# Fitting a helical minibinder to a Stage 0 sporulation protein A homolog

This site on the Stage 0 sporulation protein A homolog posed a problem of mixed chemistry. Its helices presented aromatic and aliphatic side chains beside charged ones, so a binder had to cover a greasy surface while leaving the nearby charges with partners or water.

Target sequence: MKLCKILVIDDDFPVGYLIKISLEAEGYEAVLALSGEEGLEKARASPPDLITLDVLMPEMDGFEVMEALKRDEALNSIPVMMISVVNEIRKKKGMEMGAADYLLKPIDFDNLLDRMRGLEINEKERDED

Starting binder, 66 residues in three helices: QVSDKRIDKLLEDLKDGDSEKKIEQLKEYWEEQAEYAIENGSEAAKRIAIRLKAILERYEERKKKQ

Computed backbone of the complex, before any changes:
Amino acid sequence: MKLCKILVIDDDFPVGYLIKISLEAEGYEAVLALSGEEGLEKARASPPDLITLDVLMPEMDGFEVMEALKRDEALNSIPVMMISVVNEIRKKKGMEMGAADYLLKPIDFDNLLDRMRGLEINEKERDED
Amino acid sequence: QVSDKRIDKLLEDLKDGDSEKKIEQLKEYWEEQAEYAIENGSEAAKRIAIRLKAILERYEERKKKQ
Repeated sequence: MKLCKILVIDDDFPVGYLIKISLEAEGYEAVLALSGEEGLEKARASPPDLITLDVLMPEMDGFEVMEALKRDEALNSIPVMMISVVNEIRKKKGMEMGAADYLLKPIDFDNLLDRMRGLEINEKERDED
Repeated sequence: QVSDKRIDKLLEDLKDGDSEKKIEQLKEYWEEQAEYAIENGSEAAKRIAIRLKAILERYEERKKKQ
């Protein structure tokens, strides 16, 4: 399955918007959510093919969102790319929770797009063979 | 090439009320992405800068018609 729809969860509007723009420039459909709770609502309403998930958010942080996704049978197979400022403890925690990737802020958008393309090839089409 | 429909969809995220503040923030990011593209040969930053410019121009066009 080709990655077509991406849900971007980040409470910082300009950062989330730049991620959305970069994804749409590559032909993805990107939907922005400005909180963890909004992100979960949108994911349940229309399951995306991949989620980019900011870790440090008020109220519901990225780890809490990740736990909620993993508990929902409709959503627990969606690959999650976590994004945060440098912190090796958080990176280890995210990867142990099953995040598909973990990217650092400030975002290198060439790197983000390279990681997106890597996930598209490895996760969807190759495993079916 | 970015279609007018895609730029119009991106403008929806700039809702009235907060739009001037969002526009100011995006102008700063546009300058950063354009500079980064030149300094590092970044294709992603170049594409972002092009789209931000189109969004900012379309926003100003709509503002003048109101």

All structures and binding effects here were computed, and experiments might show something different.

## 1. L26H+Q33G

L26H+Q33G was predicted to weaken binding greatly relative to the starting design. On the binder's second helix, L26 had rested against target F13 and Y17, and Q33 against target F109. The mutant could not be placed reliably. Polar histidine may have suited the aromatic patch poorly, or glycine may have loosened the helix.

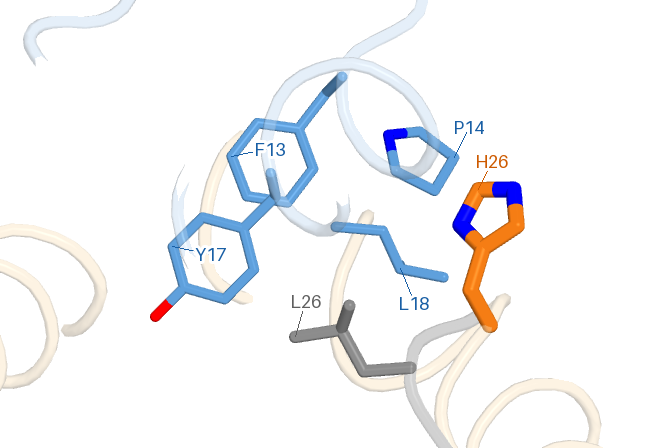
L26H near target F13, P14, Y17 and L18, with the mutant laid onto the earlier pose (old side chain gray, new orange, target residues blue). In every panel, a dashed line is a polar contact in that particular model; only those that persist from model to model count as bonds in the text.

## 2. Y29A

Y29A was predicted to strengthen binding and became the running best. The tyrosine on helix 2 had touched target P14 and L18, whereas alanine reached only L18. Removing the ring perhaps let the helices settle differently: binder R6 gained a salt bridge to target E24 and binder L52 met target Y17, although binder L10 and L14 lost contacts.

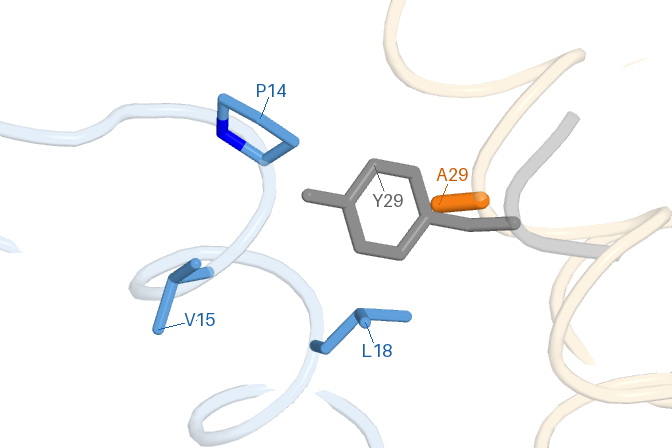
Y29A beside target P14, V15 and L18.

## 3. D13L

The D13L mutant was predicted to bind far worse. The aspartate on helix 1 had formed a salt bridge with target K20 and lain against target L32. Leucine could not pair with that charge, which may explain why no dependable binding arrangement emerged.

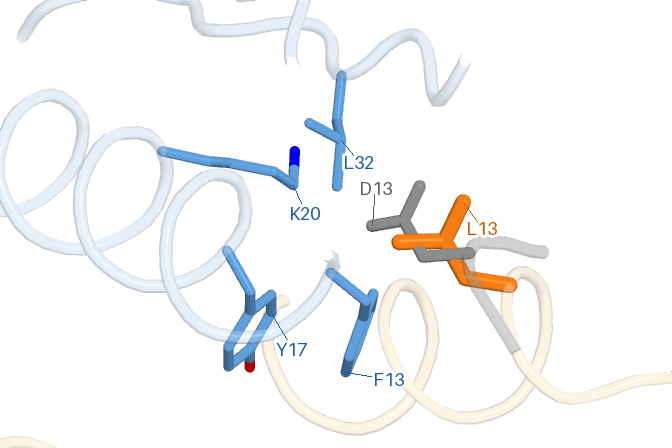
D13L with target F13, Y17, K20 and L32.

## 4. R6M+L14N

Together, R6M+L14N were computed to be unfavorable. On helix 1, R6 had paired with target E24 and L14 had touched target F13, but neither replacement held a stable contact. The bridge from binder D13 to target K20 also disappeared. The lost charge, the lost hydrophobic surface or both could have been responsible.

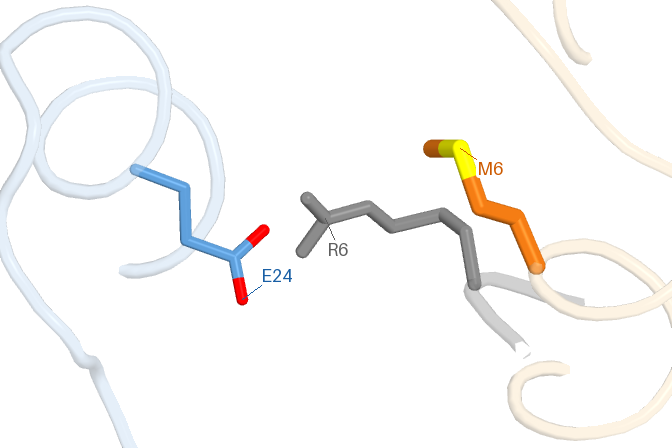
R6M and target E24.

## 5. A44G

A44G was predicted to diminish binding. Near the start of helix 3, alanine had nestled against target F109 and D110 while its backbone hydrogen-bonded to D110. Glycine kept the bond but lost the packing, suggesting that the methyl group filled useful space and perhaps steadied the helix.

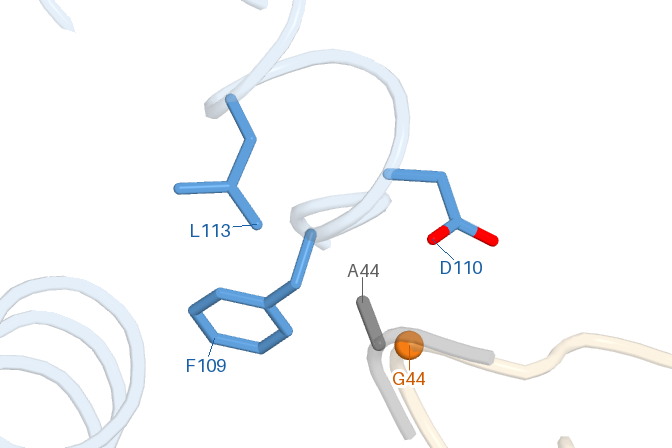
A44G beside target F109, D110 and L113.

## 6. K22R+E43K

K22R+E43K left predicted binding about the same and was not kept. Arginine on helix 2 lay against target F13 as lysine had. Binder position 43, on helix 3, only grazed target D110 with either charge, so the reversal apparently had little to act on.

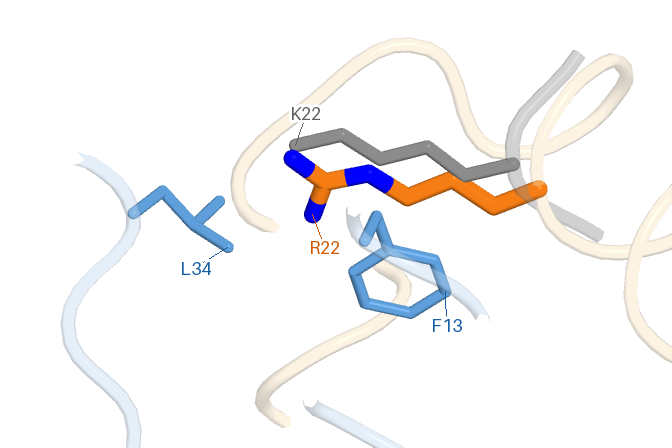
K22R near target F13 and L34.

## 7. L10I+D13Y

L10I+D13Y was predicted to weaken binding sharply. Binder L10 had touched target Y17, and binder D13 had paired with target K20. The mutant docked differently, with I10 against target I21, S22 and A25. Its Y13 met target I21, E24 and A25, hydrogen-bonding to E24. These new contacts apparently could not replace the original arrangement.

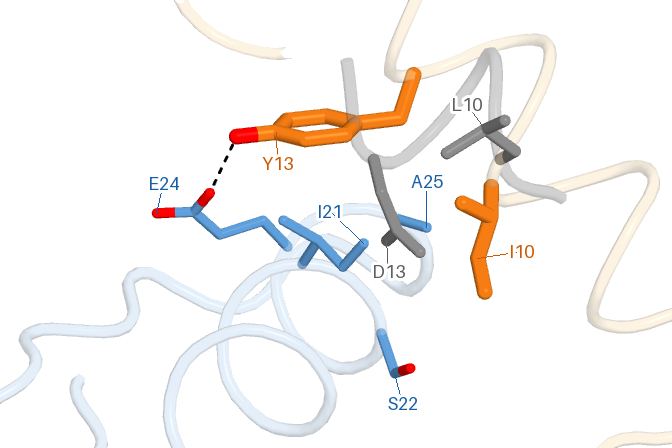
L10I+D13Y with target I21, S22, E24 and A25, the old binder laid onto the new pose.

## 8. L26V+A44G

L26V+A44G was computed to be highly unfavorable. Binder L26 had spanned target F13, P14 and Y17, and binder A44 had met target F109 and D110. No trustworthy complex emerged for the mutant. Since A44G alone had cost less, valine probably added to the damage through its shorter reach or poorer helix preference.

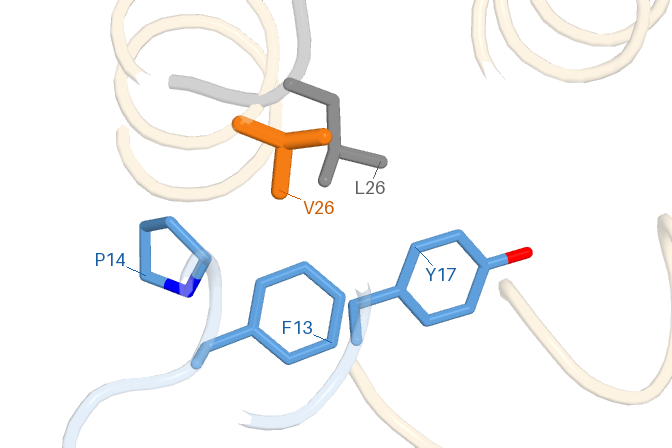
L26V beside target F13, P14 and Y17.

## 9. R6K+R51Y

R6K+R51Y was predicted to boost binding, and both mutations joined Y29A in the running best. Lysine preserved the salt bridge to target E24, packed against it, and hydrogen-bonded to the target backbone at E24 and Y28. On helix 3, R51 had touched target A25, while tyrosine also covered target I21, a plausible match of ring to aliphatic surface. Neither mutation was tested alone, so the credit could not be divided.

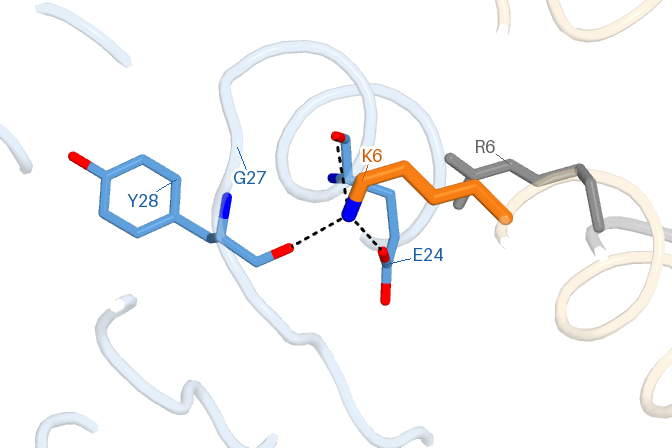
R6K with target E24, G27 and Y28, the old binder laid onto the new pose.

## 10. A44K

With A44K, the design was predicted to bind much worse. Lysine formed a salt bridge with target D110 and reached target L113, but gave up alanine's contact with target F109 and its backbone hydrogen bond to D110. It also approached the positive target R117. Bulk and repulsion probably outweighed the new charge pair.

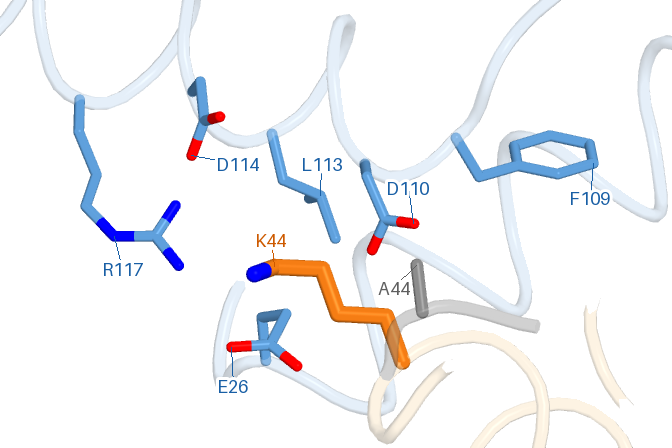
A44K among target F109, D110, L113 and R117.

## 11. K22R

K22R alone was computed to be neutral and was not carried forward. Both side chains leaned on target F13, presumably through their aliphatic stems. Elsewhere, added hydrophobic packing accompanied losses at binder K6 and L10.

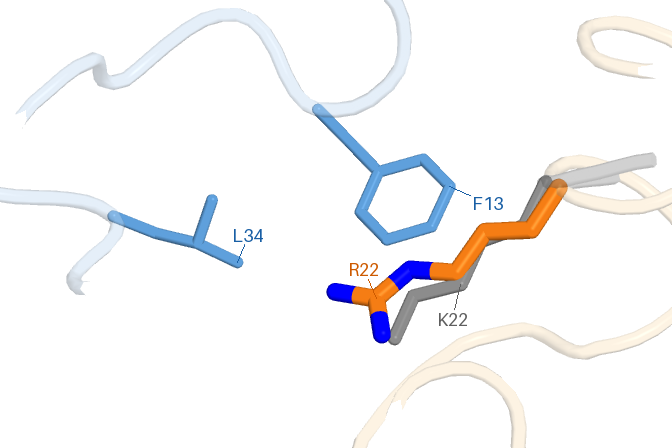
K22R beside target F13 and L34.

## 12. L14V

L14V was predicted to strengthen binding and entered the running best. Leucine had touched target F13 and Y17, and valine retained only Y17. Meanwhile binder L26, A29 and Q33 gained contacts with target F13, L18 and F109, respectively, though binder K6 and L10 lost some. A smaller, still hydrophobic side chain on helix 1 may have let helix 2 seat better.

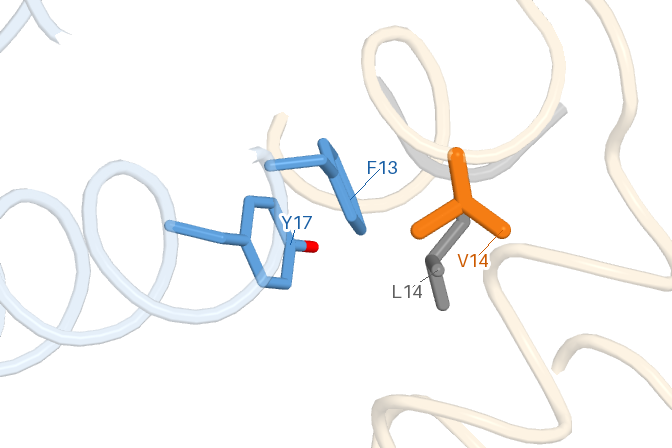
L14V with target F13 and Y17.

## 13. K22R

Retried with V14 in place, K22R again made no appreciable difference to predicted binding. Arginine simply took over lysine's contact with target F13, and the running best kept lysine.

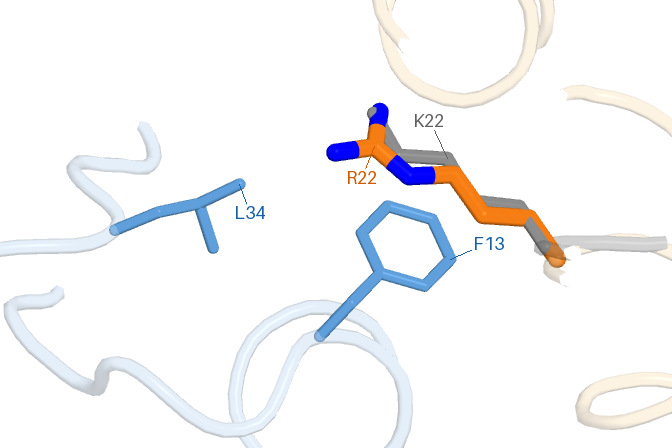
K22R alongside target F13 and L34.

## 14. K65A

The K65A mutant was predicted to bind about equally well and was not adopted. At the far end of helix 3, neither residue made lasting contact with the target, which probably explained the indifference.

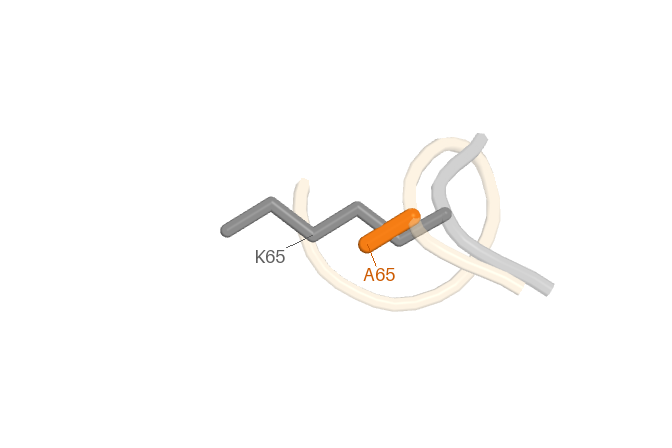
K65A, with no target residue close enough to draw.

## 15. R47K

R47K was computed to be neutral, so arginine stayed. From helix 3, either residue lay against target A25 and formed a salt bridge with target E26. A positive charge on a flexible stem seemed sufficient.

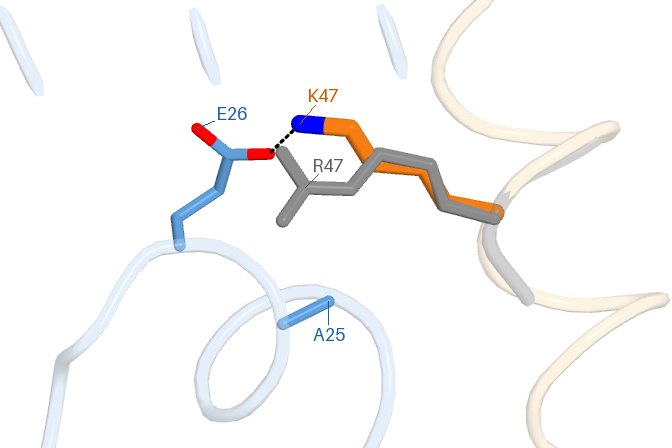
R47K beside target A25 and E26.

## 16. L11F

L11F was predicted to diminish binding. The leucine on helix 1 had only brushed target Y17, and phenylalanine found no consistent partner. The cost was probably indirect: neighboring binder L10 gained packing with target Y17 but lost its backbone hydrogen bond there and its contact with target K20. Binder K6 also lost its bond to the backbone of target E24, as though the ring had nudged the helix.

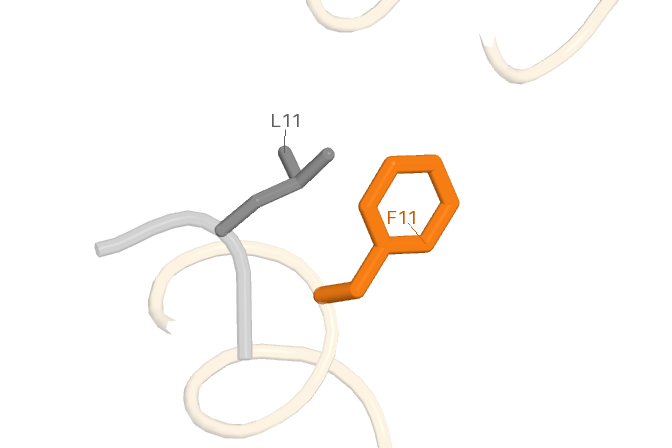
L11F, with the old binder laid onto the new pose and no target residue close enough to draw.

## 17. K22R+Y36R

Predicted binding was essentially unchanged by K22R+Y36R, and the running best stood. Binder R22 maintained the contact with target F13. On helix 2, Y36 had skimmed target D108, whereas arginine hydrogen-bonded to the backbone of target I107, with no evident net benefit.

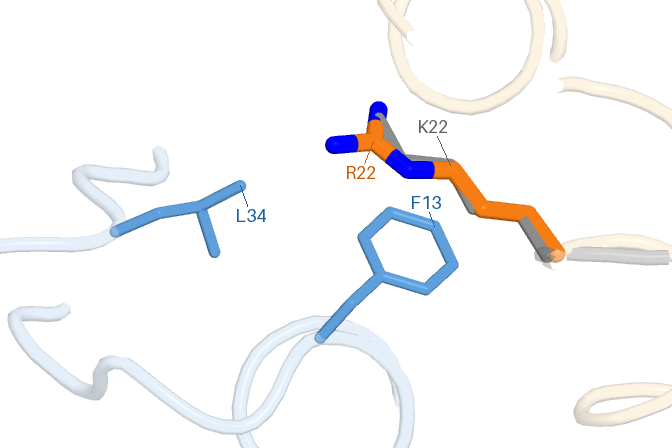
K22R next to target F13 and L34.

## The resulting design and what the target favored

The best design overall carried R6K+L14V+Y29A+R51Y. It was predicted to bind far better than the starting design, with a confidently modelled interface.

Final sequence: QVSDKKIDKLLEDVKDGDSEKKIEQLKEAWEEQAEYAIENGSEAAKRIAIYLKAILERYEERKKKQ

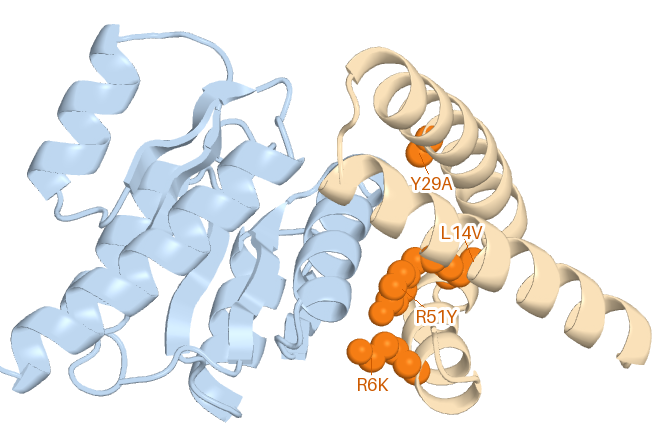
The final complex, with the target pale blue, the binder pale orange and side chains that differ from the start as orange spheres.

The predictions favored a hydrophobic center, with binder V14 and L26 against target Y17, L26 also on target F13, and binder I48, Y51, L52 and I55 around target I21. Smaller nonpolar side chains did better at two binder positions, valine at 14 and alanine at 29. At binder position 44, beside target F109 and D110, alanine was preferred to both glycine and lysine.

Around that center, the predictions favored complementary charges: aspartate at binder position 13 for target K20, lysine or arginine at 47 for target E26, and probably a basic residue at 6 near target E24. They argued against leucine in place of binder D13, against phenylalanine at 11 and, from paired mutations only, against shortening L26 or making it polar. A new salt bridge or hydrogen bond did not by itself improve predicted binding, and was a poor trade wherever it accompanied the loss of the anchors at binder positions 13 or 44.